Nanobody design against a Spirochaetales CoA-binding protein

The target is a CoA-binding protein from Spirochaetales, possibly a single domain of it. The site is an exposed strand with its neighboring loops and helices, and the binder is a 126-residue nanobody.

Target sequence: MTNPAERTVVVLGASDRTDRYSNRAVKELLAHGFKTIPVHPTVKTVYGLPVVPNLDSISPGVDTLTVYVSSQHASPMKESILKLKPKRVIFNPGAENEELEKALDREGIPWMHTCSLVLLSTGRF

Starting nanobody: EVQLQASGGGLVQAGGSLRLSCAASGRTFELYNIAWFRQAPGKEREFVTAIFAISGSTSYTDSVKGRFTISRDNAKNTVYLEMNSLKPEDTAVYYCATVLLGTIYTPRNYKWYEYWGQGTQVTVSS

Here is the predicted structure of the unmutated complex.
Amino acid sequence: MTNPAERTVVVLGASDRTDRYSNRAVKELLAHGFKTIPVHPTVKTVYGLPVVPNLDSISPGVDTLTVYVSSQHASPMKESILKLKPKRVIFNPGAENEELEKALDREGIPWMHTCSLVLLSTGRF
Amino acid sequence: EVQLQASGGGLVQAGGSLRLSCAASGRTFELYNIAWFRQAPGKEREFVTAIFAISGSTSYTDSVKGRFTISRDNAKNTVYLEMNSLKPEDTAVYYCATVLLGTIYTPRNYKWYEYWGQGTQVTVSS
């Protein structure tokens, strides 16, 4: 079983608003010991973590890309997501993206529609 | 472990409708992602549709969009496939398959699915 500290999780659309699921996801990922990279174009910090403005500077070796942005916002990022080469992509409720899913299928990158918070709370992340 | 039974197949005229059921026995079904695949003679199993655990979101192959609807009833441990406006091209053995919540897989690739039901034949006459 891989140590969570060795697993990098990218949170696409990480909000600094505590009433957002993506904010709680960052909090819970940290609490479970995962190396967590929040991504948002304008937010600067979340729970003391620096927020990265886009995916292009993130090194390969990402275990999970968990998506909290709508398909409208995520579709322009398709090539960056493919270059990131995560071991899997999670589309949280409202983030489902058929265009990206087809691209992930062509690259052989696993994906799922689920809630990252449920996976964390049930020990299935 | 989950044991699956697909049923509801039959012979139907083009333009007709059919409802398939996939009933699970064993452990509780609500934690499983469920997909329907179909296989025509001489072809590989192909993805038809999936319904995801927790979110309840669905995915459909392009050729069935607007004609087929997947749904689940967790109280009955059953997934349904409503097939409308059936075409001769829909003729196949239909299978249901599952993957446990959180398992890494490609949802449209049959090779990743853990548990499979026996198939049910759907034949659409012209």

All structures and changes in binding here are predictions, not measurements. Numbering runs sequentially along each chain, without an antibody scheme. Each step modifies the reference, the best design so far, and its substitutions are discarded unless they yield a new reference.

What is modeled first is p.Tyr105Lys with p.Pro107Val, and the pair appears to impair binding severely. In the binder's CDR3, Tyr105 forms a backbone-to-backbone hydrogen bond with target Trp111, and Pro107 rests against that tryptophan. The variant cannot be placed reliably, perhaps because the loop loses its shape.

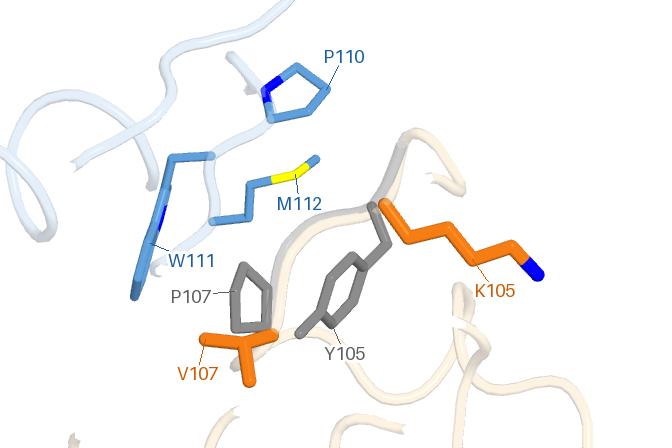
Substitutions p.Tyr105Lys and p.Pro107Val overlaid on the reference pose near target Trp111, with old side chains gray, new ones orange and target residues blue. Only one of the repeated predictions is pictured each time, with dashes for its possible hydrogen bonds; a bond that most other predictions lack is treated as absent in the text.

Variant p.Leu101Pro with p.Tyr105Phe, scored against the target, gives a large loss in predicted affinity. Binder Leu101 lies against target Leu119 and Arg124, whereas proline only grazes Arg124. Phe105 loses the bond to target Trp111, and since that bond uses only backbone atoms, the loop has probably shifted.

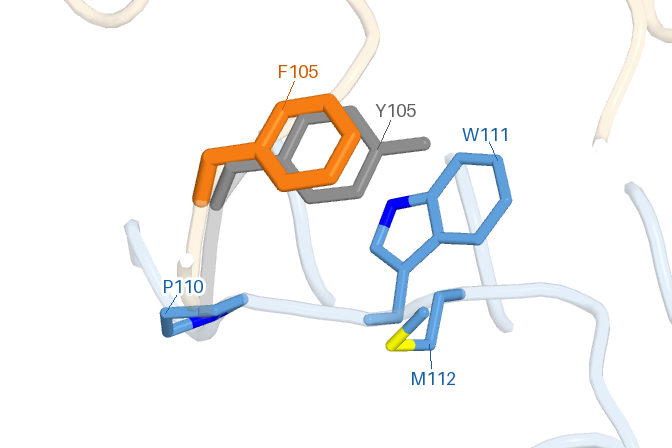
Substitution p.Tyr105Phe beside target Pro110, Trp111 and Met112.

With p.Tyr32Asp, p.Ser55Ala and p.Ile104Val included, the binder is expected to outbind the reference, and it becomes the new one. Ala55 settles against target His113, which serine only brushed, while binder Ser57 stops packing there. Val104 keeps isoleucine's contacts with target Arg88 and Pro110. In CDR1, Asp32 just reaches target Thr114, and Glu30 gains a salt bridge to target Arg124. No one substitution can be credited.

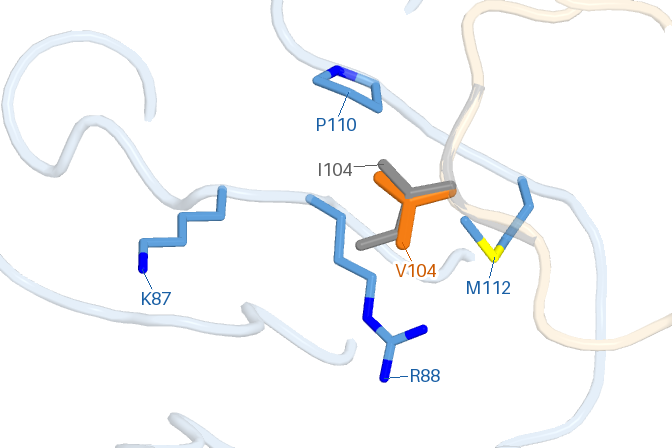
Substitution p.Ile104Val beside target Arg88 and Pro110.

Under p.Phe52Ser, p.Pro107Phe and p.Arg108Tyr, the interface is predicted to become much weaker. All three original residues lean on target Trp111, and Arg108 also forms salt bridges with target Glu101 and Asp105. No dependable pose emerges, plausibly because shape and charge are disturbed together.

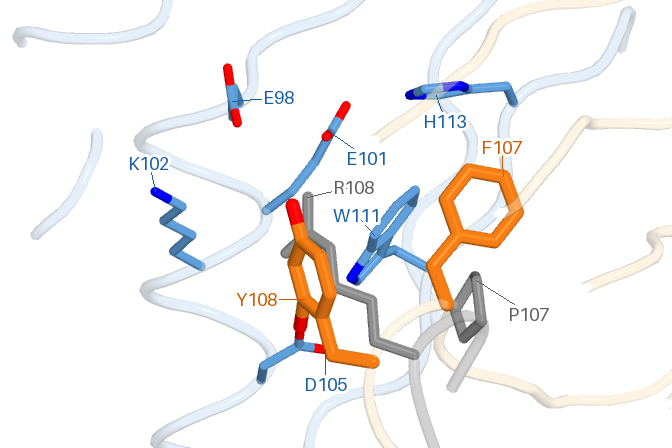
Substitutions p.Arg108Tyr and p.Pro107Phe near target Glu101, Asp105 and Trp111.

This step models p.Arg27Gln, p.Ser57Asp and p.Leu101Ile, which appear to impair binding greatly. Glutamine removes a positive charge near target Arg124, yet the variant's placement is uncertain. Asp57 may be repelled by target Glu96, and isoleucine may fit poorly where leucine met target Leu119 and Arg124.

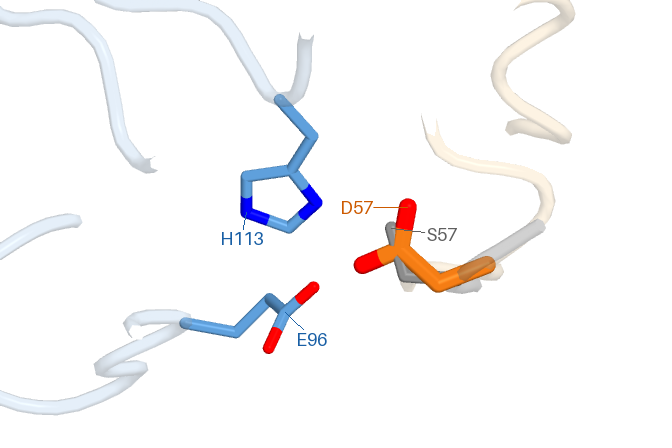
Substitution p.Ser57Asp with target Glu96 and His113.

The variant carrying p.Ser57Thr, p.Gly102Arg and p.Pro107Ile shows a steep loss in computed affinity. Its pose is unresolved, so only the old contacts offer clues. Ser57 hydrogen-bonds to target His113, Pro107 covers target Trp111, and Gly102 lies near target Arg88 and Arg124, where another arginine could be unwelcome.

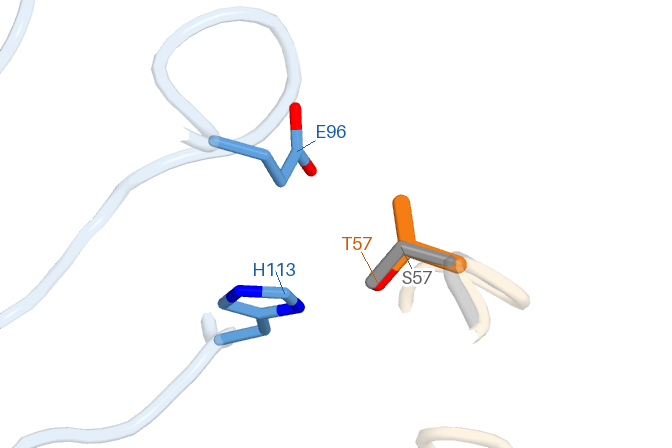
Substitution p.Ser57Thr overlaid on the reference pose near target Glu96 and His113.

As long as p.Ala55Asn and p.Arg108Lys are included, the binder is expected to underperform the reference. Asn55 trades packing against target His113 for a hydrogen bond to Glu96. Lys108 keeps the salt bridge to target Asp105 but loses Glu101 and Trp111, suggesting that charge alone does not replace arginine's broad, flat guanidinium group.

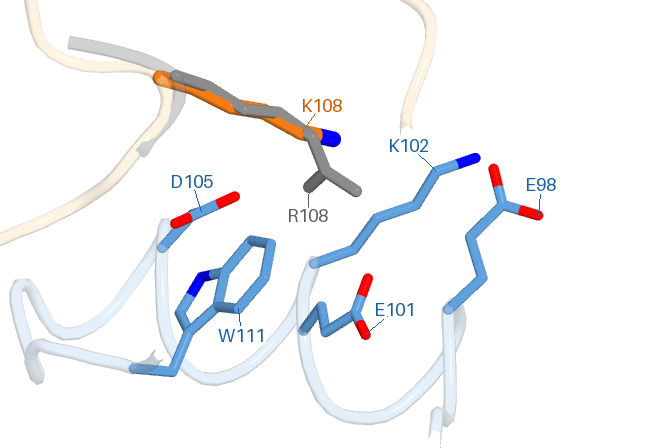
Substitution p.Arg108Lys with target Glu101, Asp105 and Trp111.

Under p.Asp32Tyr, p.Thr106Asn and p.Pro107His, the modeled interface becomes far weaker. Binder Asp32 and Thr106 touch the target only lightly, so losing proline's fit against target Trp111 is a likely cause, though there is no trustworthy pose to check.

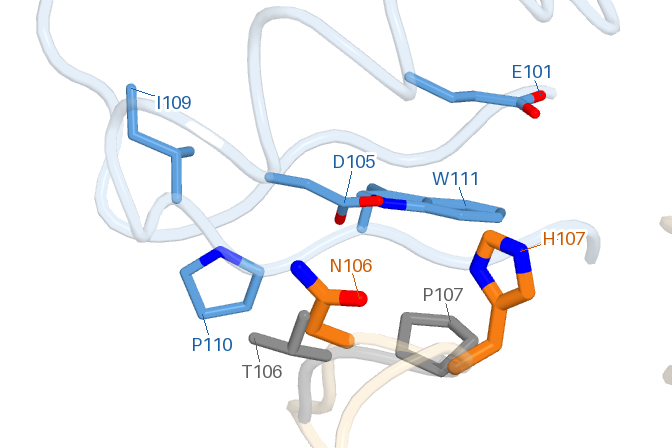
Substitutions p.Pro107His and p.Thr106Asn overlaid on the reference pose near target Asp105, Pro110 and Trp111.

Modeled together, p.Tyr105Phe, p.Pro107Lys and p.Arg108Thr appear to impair binding sharply. The variant finds no clear position. Threonine cannot reproduce the salt bridges to target Glu101 and Asp105, and a lysine one position earlier apparently does not compensate.

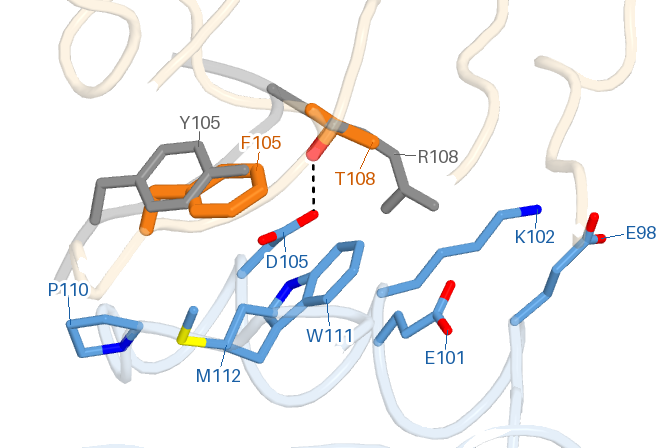
Substitutions p.Tyr105Phe and p.Arg108Thr with target Glu101, Asp105 and Trp111.

Combining p.Asp32Gly, p.Leu100Val and p.Arg108Tyr gives a large loss in predicted affinity. The pose is again uncertain. Binder Asp32 and Leu100 make only glancing contacts, which points tentatively to the loss of Arg108 from the target's acidic helix.

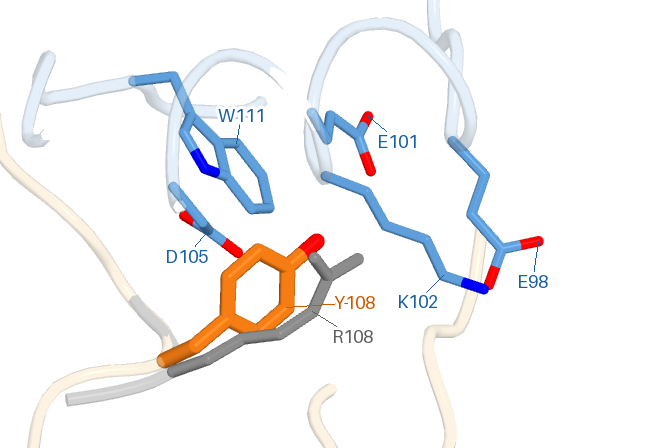
Substitution p.Arg108Tyr overlaid on the reference pose near target Glu101, Asp105 and Trp111.

With p.Phe52Leu, p.Ser57Met and p.Arg108Lys, the binder is predicted to fall far short of the reference. CDR2 gives up an aromatic ring against target Trp111 and His113, along with the serine that hydrogen-bonds to His113. Position 108 stays positive, but no convincing complex forms in the model.

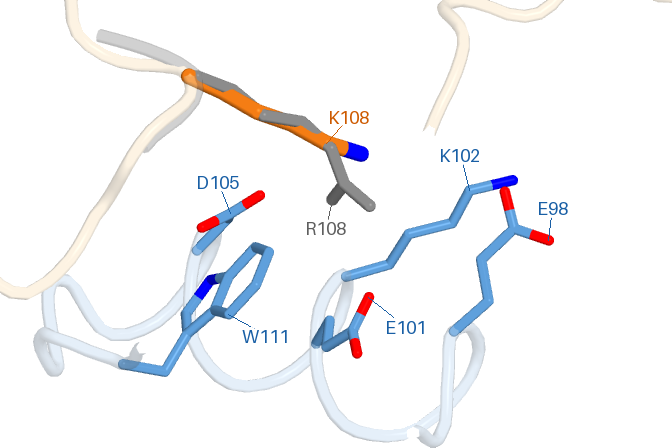
Substitution p.Arg108Lys overlaid on the reference pose near target Glu101, Asp105 and Trp111.

Under p.Tyr105Ile and p.Pro107Glu, the interface is expected to become much weaker. Both original residues engage target Trp111, and the variant has no reliable placement. Glutamate puts a charge where a nonpolar ring sat, and may also be repelled by the target's nearby acids.

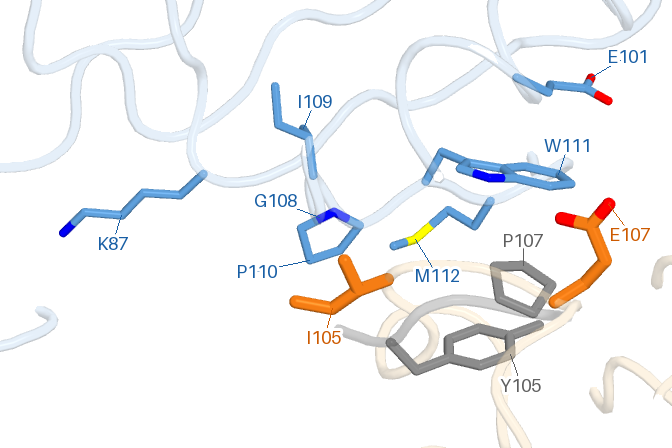
Substitutions p.Tyr105Ile and p.Pro107Glu overlaid on the reference pose near target Glu101, Pro110 and Trp111.

What is modeled here is p.Ile54Asp with p.Ser57Asp, and it appears to impair binding badly. Binder Ile54 covers target Cys115 and Val118, while Ser57 sits against target Glu96. The new contacts cannot be read, but carboxylates probably suit neither the hydrophobic patch nor the acidic neighbor.

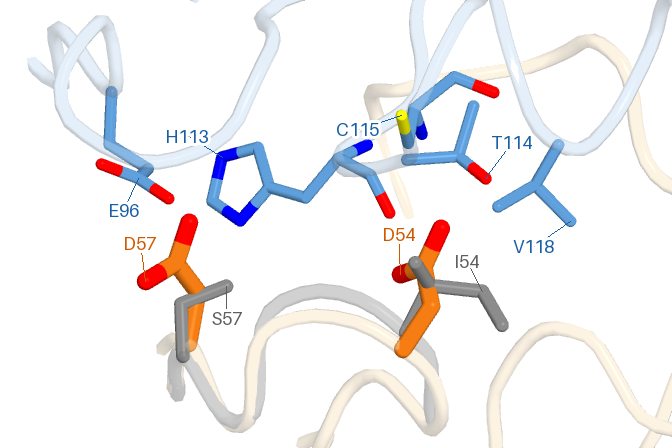
Substitutions p.Ile54Asp and p.Ser57Asp overlaid on the reference pose near target Glu96, Cys115 and Val118.

Variant p.Phe52Asn with p.Ala55Trp shows a major loss in computed affinity. Phe52 and Ala55 both press against target His113. Asparagine removes the aromatic surface and tryptophan may overfill alanine's space, which could explain why no pose stands out.

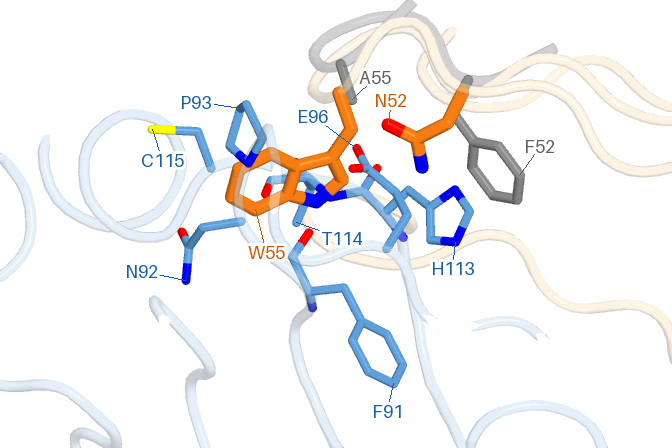
Substitutions p.Ala55Trp and p.Phe52Asn overlaid on the reference pose near target Pro93, Glu96 and His113.

With p.Ala53Phe and p.Thr106Ser included, the binder is predicted to outbind the reference, and both are carried forward. Position 53 has no consistent target contact before or after. Position 106 shifts from brushing target Asp105 and Pro110 to brushing Ile109 and Pro110. These contacts do not explain the gain.

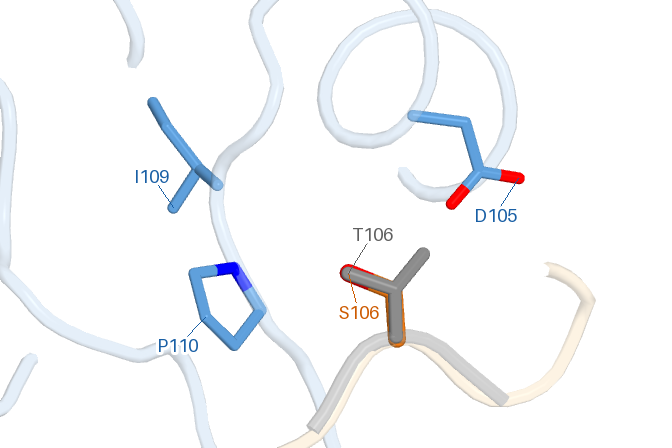
Substitution p.Thr106Ser beside target Asp105, Ile109 and Pro110.

Under p.Ser57Asp and p.Ser106Arg, the modeled interface becomes far weaker than the new reference's. The pose is doubtful, but aspartate would again face target Glu96, and arginine may be too bulky beside target Ile109 and Pro110.

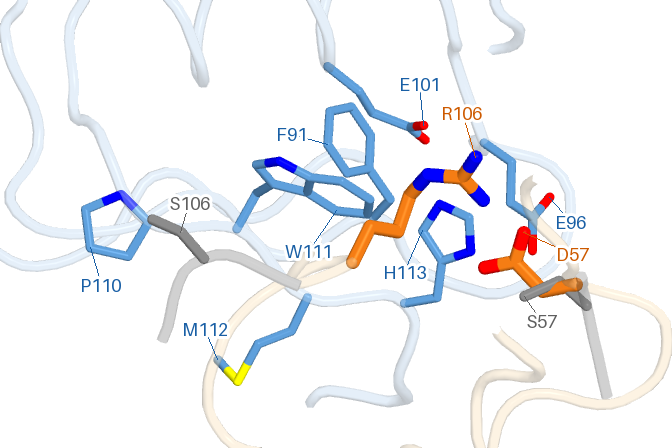
Substitutions p.Ser57Asp and p.Ser106Arg overlaid on the reference pose near target Glu96, Pro110 and His113.

This step models p.Phe52Met, p.Ala55Gln and p.Ser57Leu, which appear to impair binding greatly. Gln55 gains hydrogen bonds to the backbone of target Phe91 and Thr114. However, Met52 keeps target His113 without reaching Trp111, Leu57 loses the hydrogen bond to His113, and binder Ile54 leaves target Cys115. The losses seem to outweigh the new contacts.

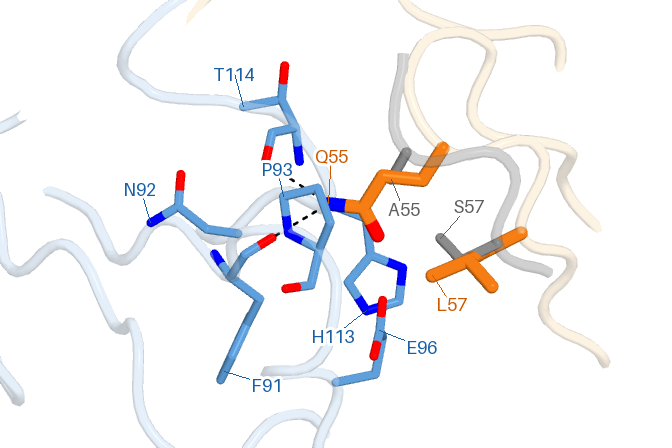
Substitutions p.Ala55Gln and p.Ser57Leu with target Phe91, Glu96, His113 and Thr114.

The variant with p.Phe52Leu, p.Thr103Trp and p.Trp112Met gives a large loss in predicted affinity. Binder Thr103 and Trp112 only skim target Met112 and Pro110, respectively. With no secure pose, the missing Phe52 ring and the added bulk at 103 both remain possible causes.

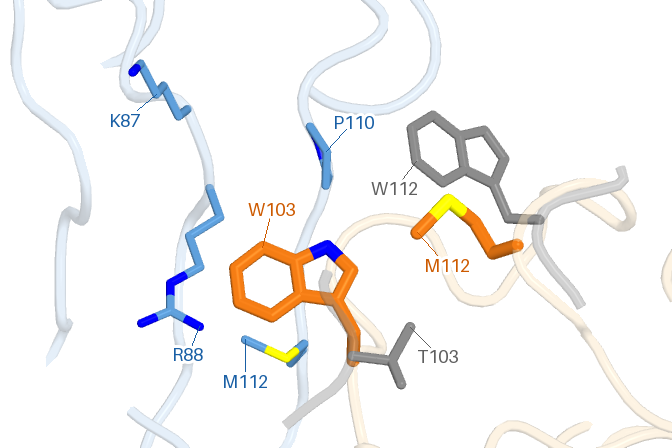
Substitutions p.Thr103Trp and p.Trp112Met overlaid on the reference pose near target Arg88, Pro110 and Met112.

The best design overall carries p.Tyr32Asp, p.Ala53Phe, p.Ser55Ala, p.Ile104Val and p.Thr106Ser. It is predicted to bind far better than the starting nanobody, and its interface is modeled with confidence.

Final sequence: EVQLQASGGGLVQAGGSLRLSCAASGRTFELDNIAWFRQAPGKEREFVTAIFFIAGSTSYTDSVKGRFTISRDNAKNTVYLEMNSLKPEDTAVYYCATVLLGTVYSPRNYKWYEYWGQGTQVTVSS

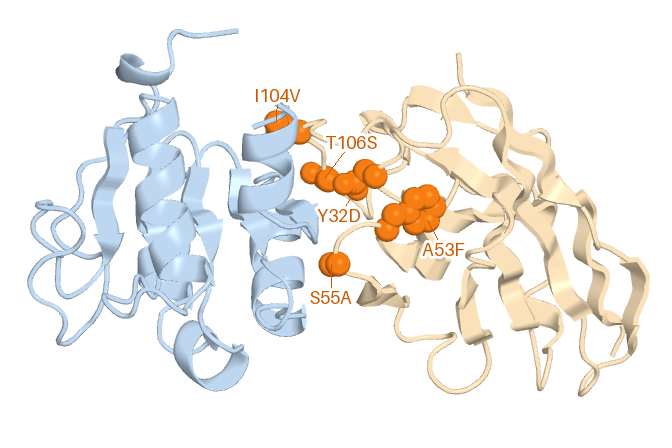
The whole final complex, with the target pale blue, the binder pale orange and side chains that differ from the start as orange spheres.

The predictions favor a binder built around target Trp111 and His113, although substitutions always came in groups, so each position's role is inferred. In CDR2, they favor aromatic Phe52 across both residues, small Ala55 against His113, Ser57 hydrogen-bonding to it, and hydrophobic Ile54 on target Cys115 and Val118. In CDR3, they favor Tyr105 pairing its backbone with Trp111, Pro107 resting on that residue, and Arg108 bridging target Glu101 and Asp105. Aliphatic Leu101 covers target Leu119 and Arg124, as Val104 does Arg88 and Pro110. Around the edge, binder Glu30, Asp62 and Lys65 pair with target Arg124, Lys102 and Glu98, respectively.

Every variant that replaces binder Phe52, Ser57, Tyr105, Pro107 or Arg108 is predicted to do worse, even where the replacement is conservative. Acids at 54 or 57 and larger side chains at 55 also look best avoided. The predictions favor leaving this core intact and adjusting the positions around it.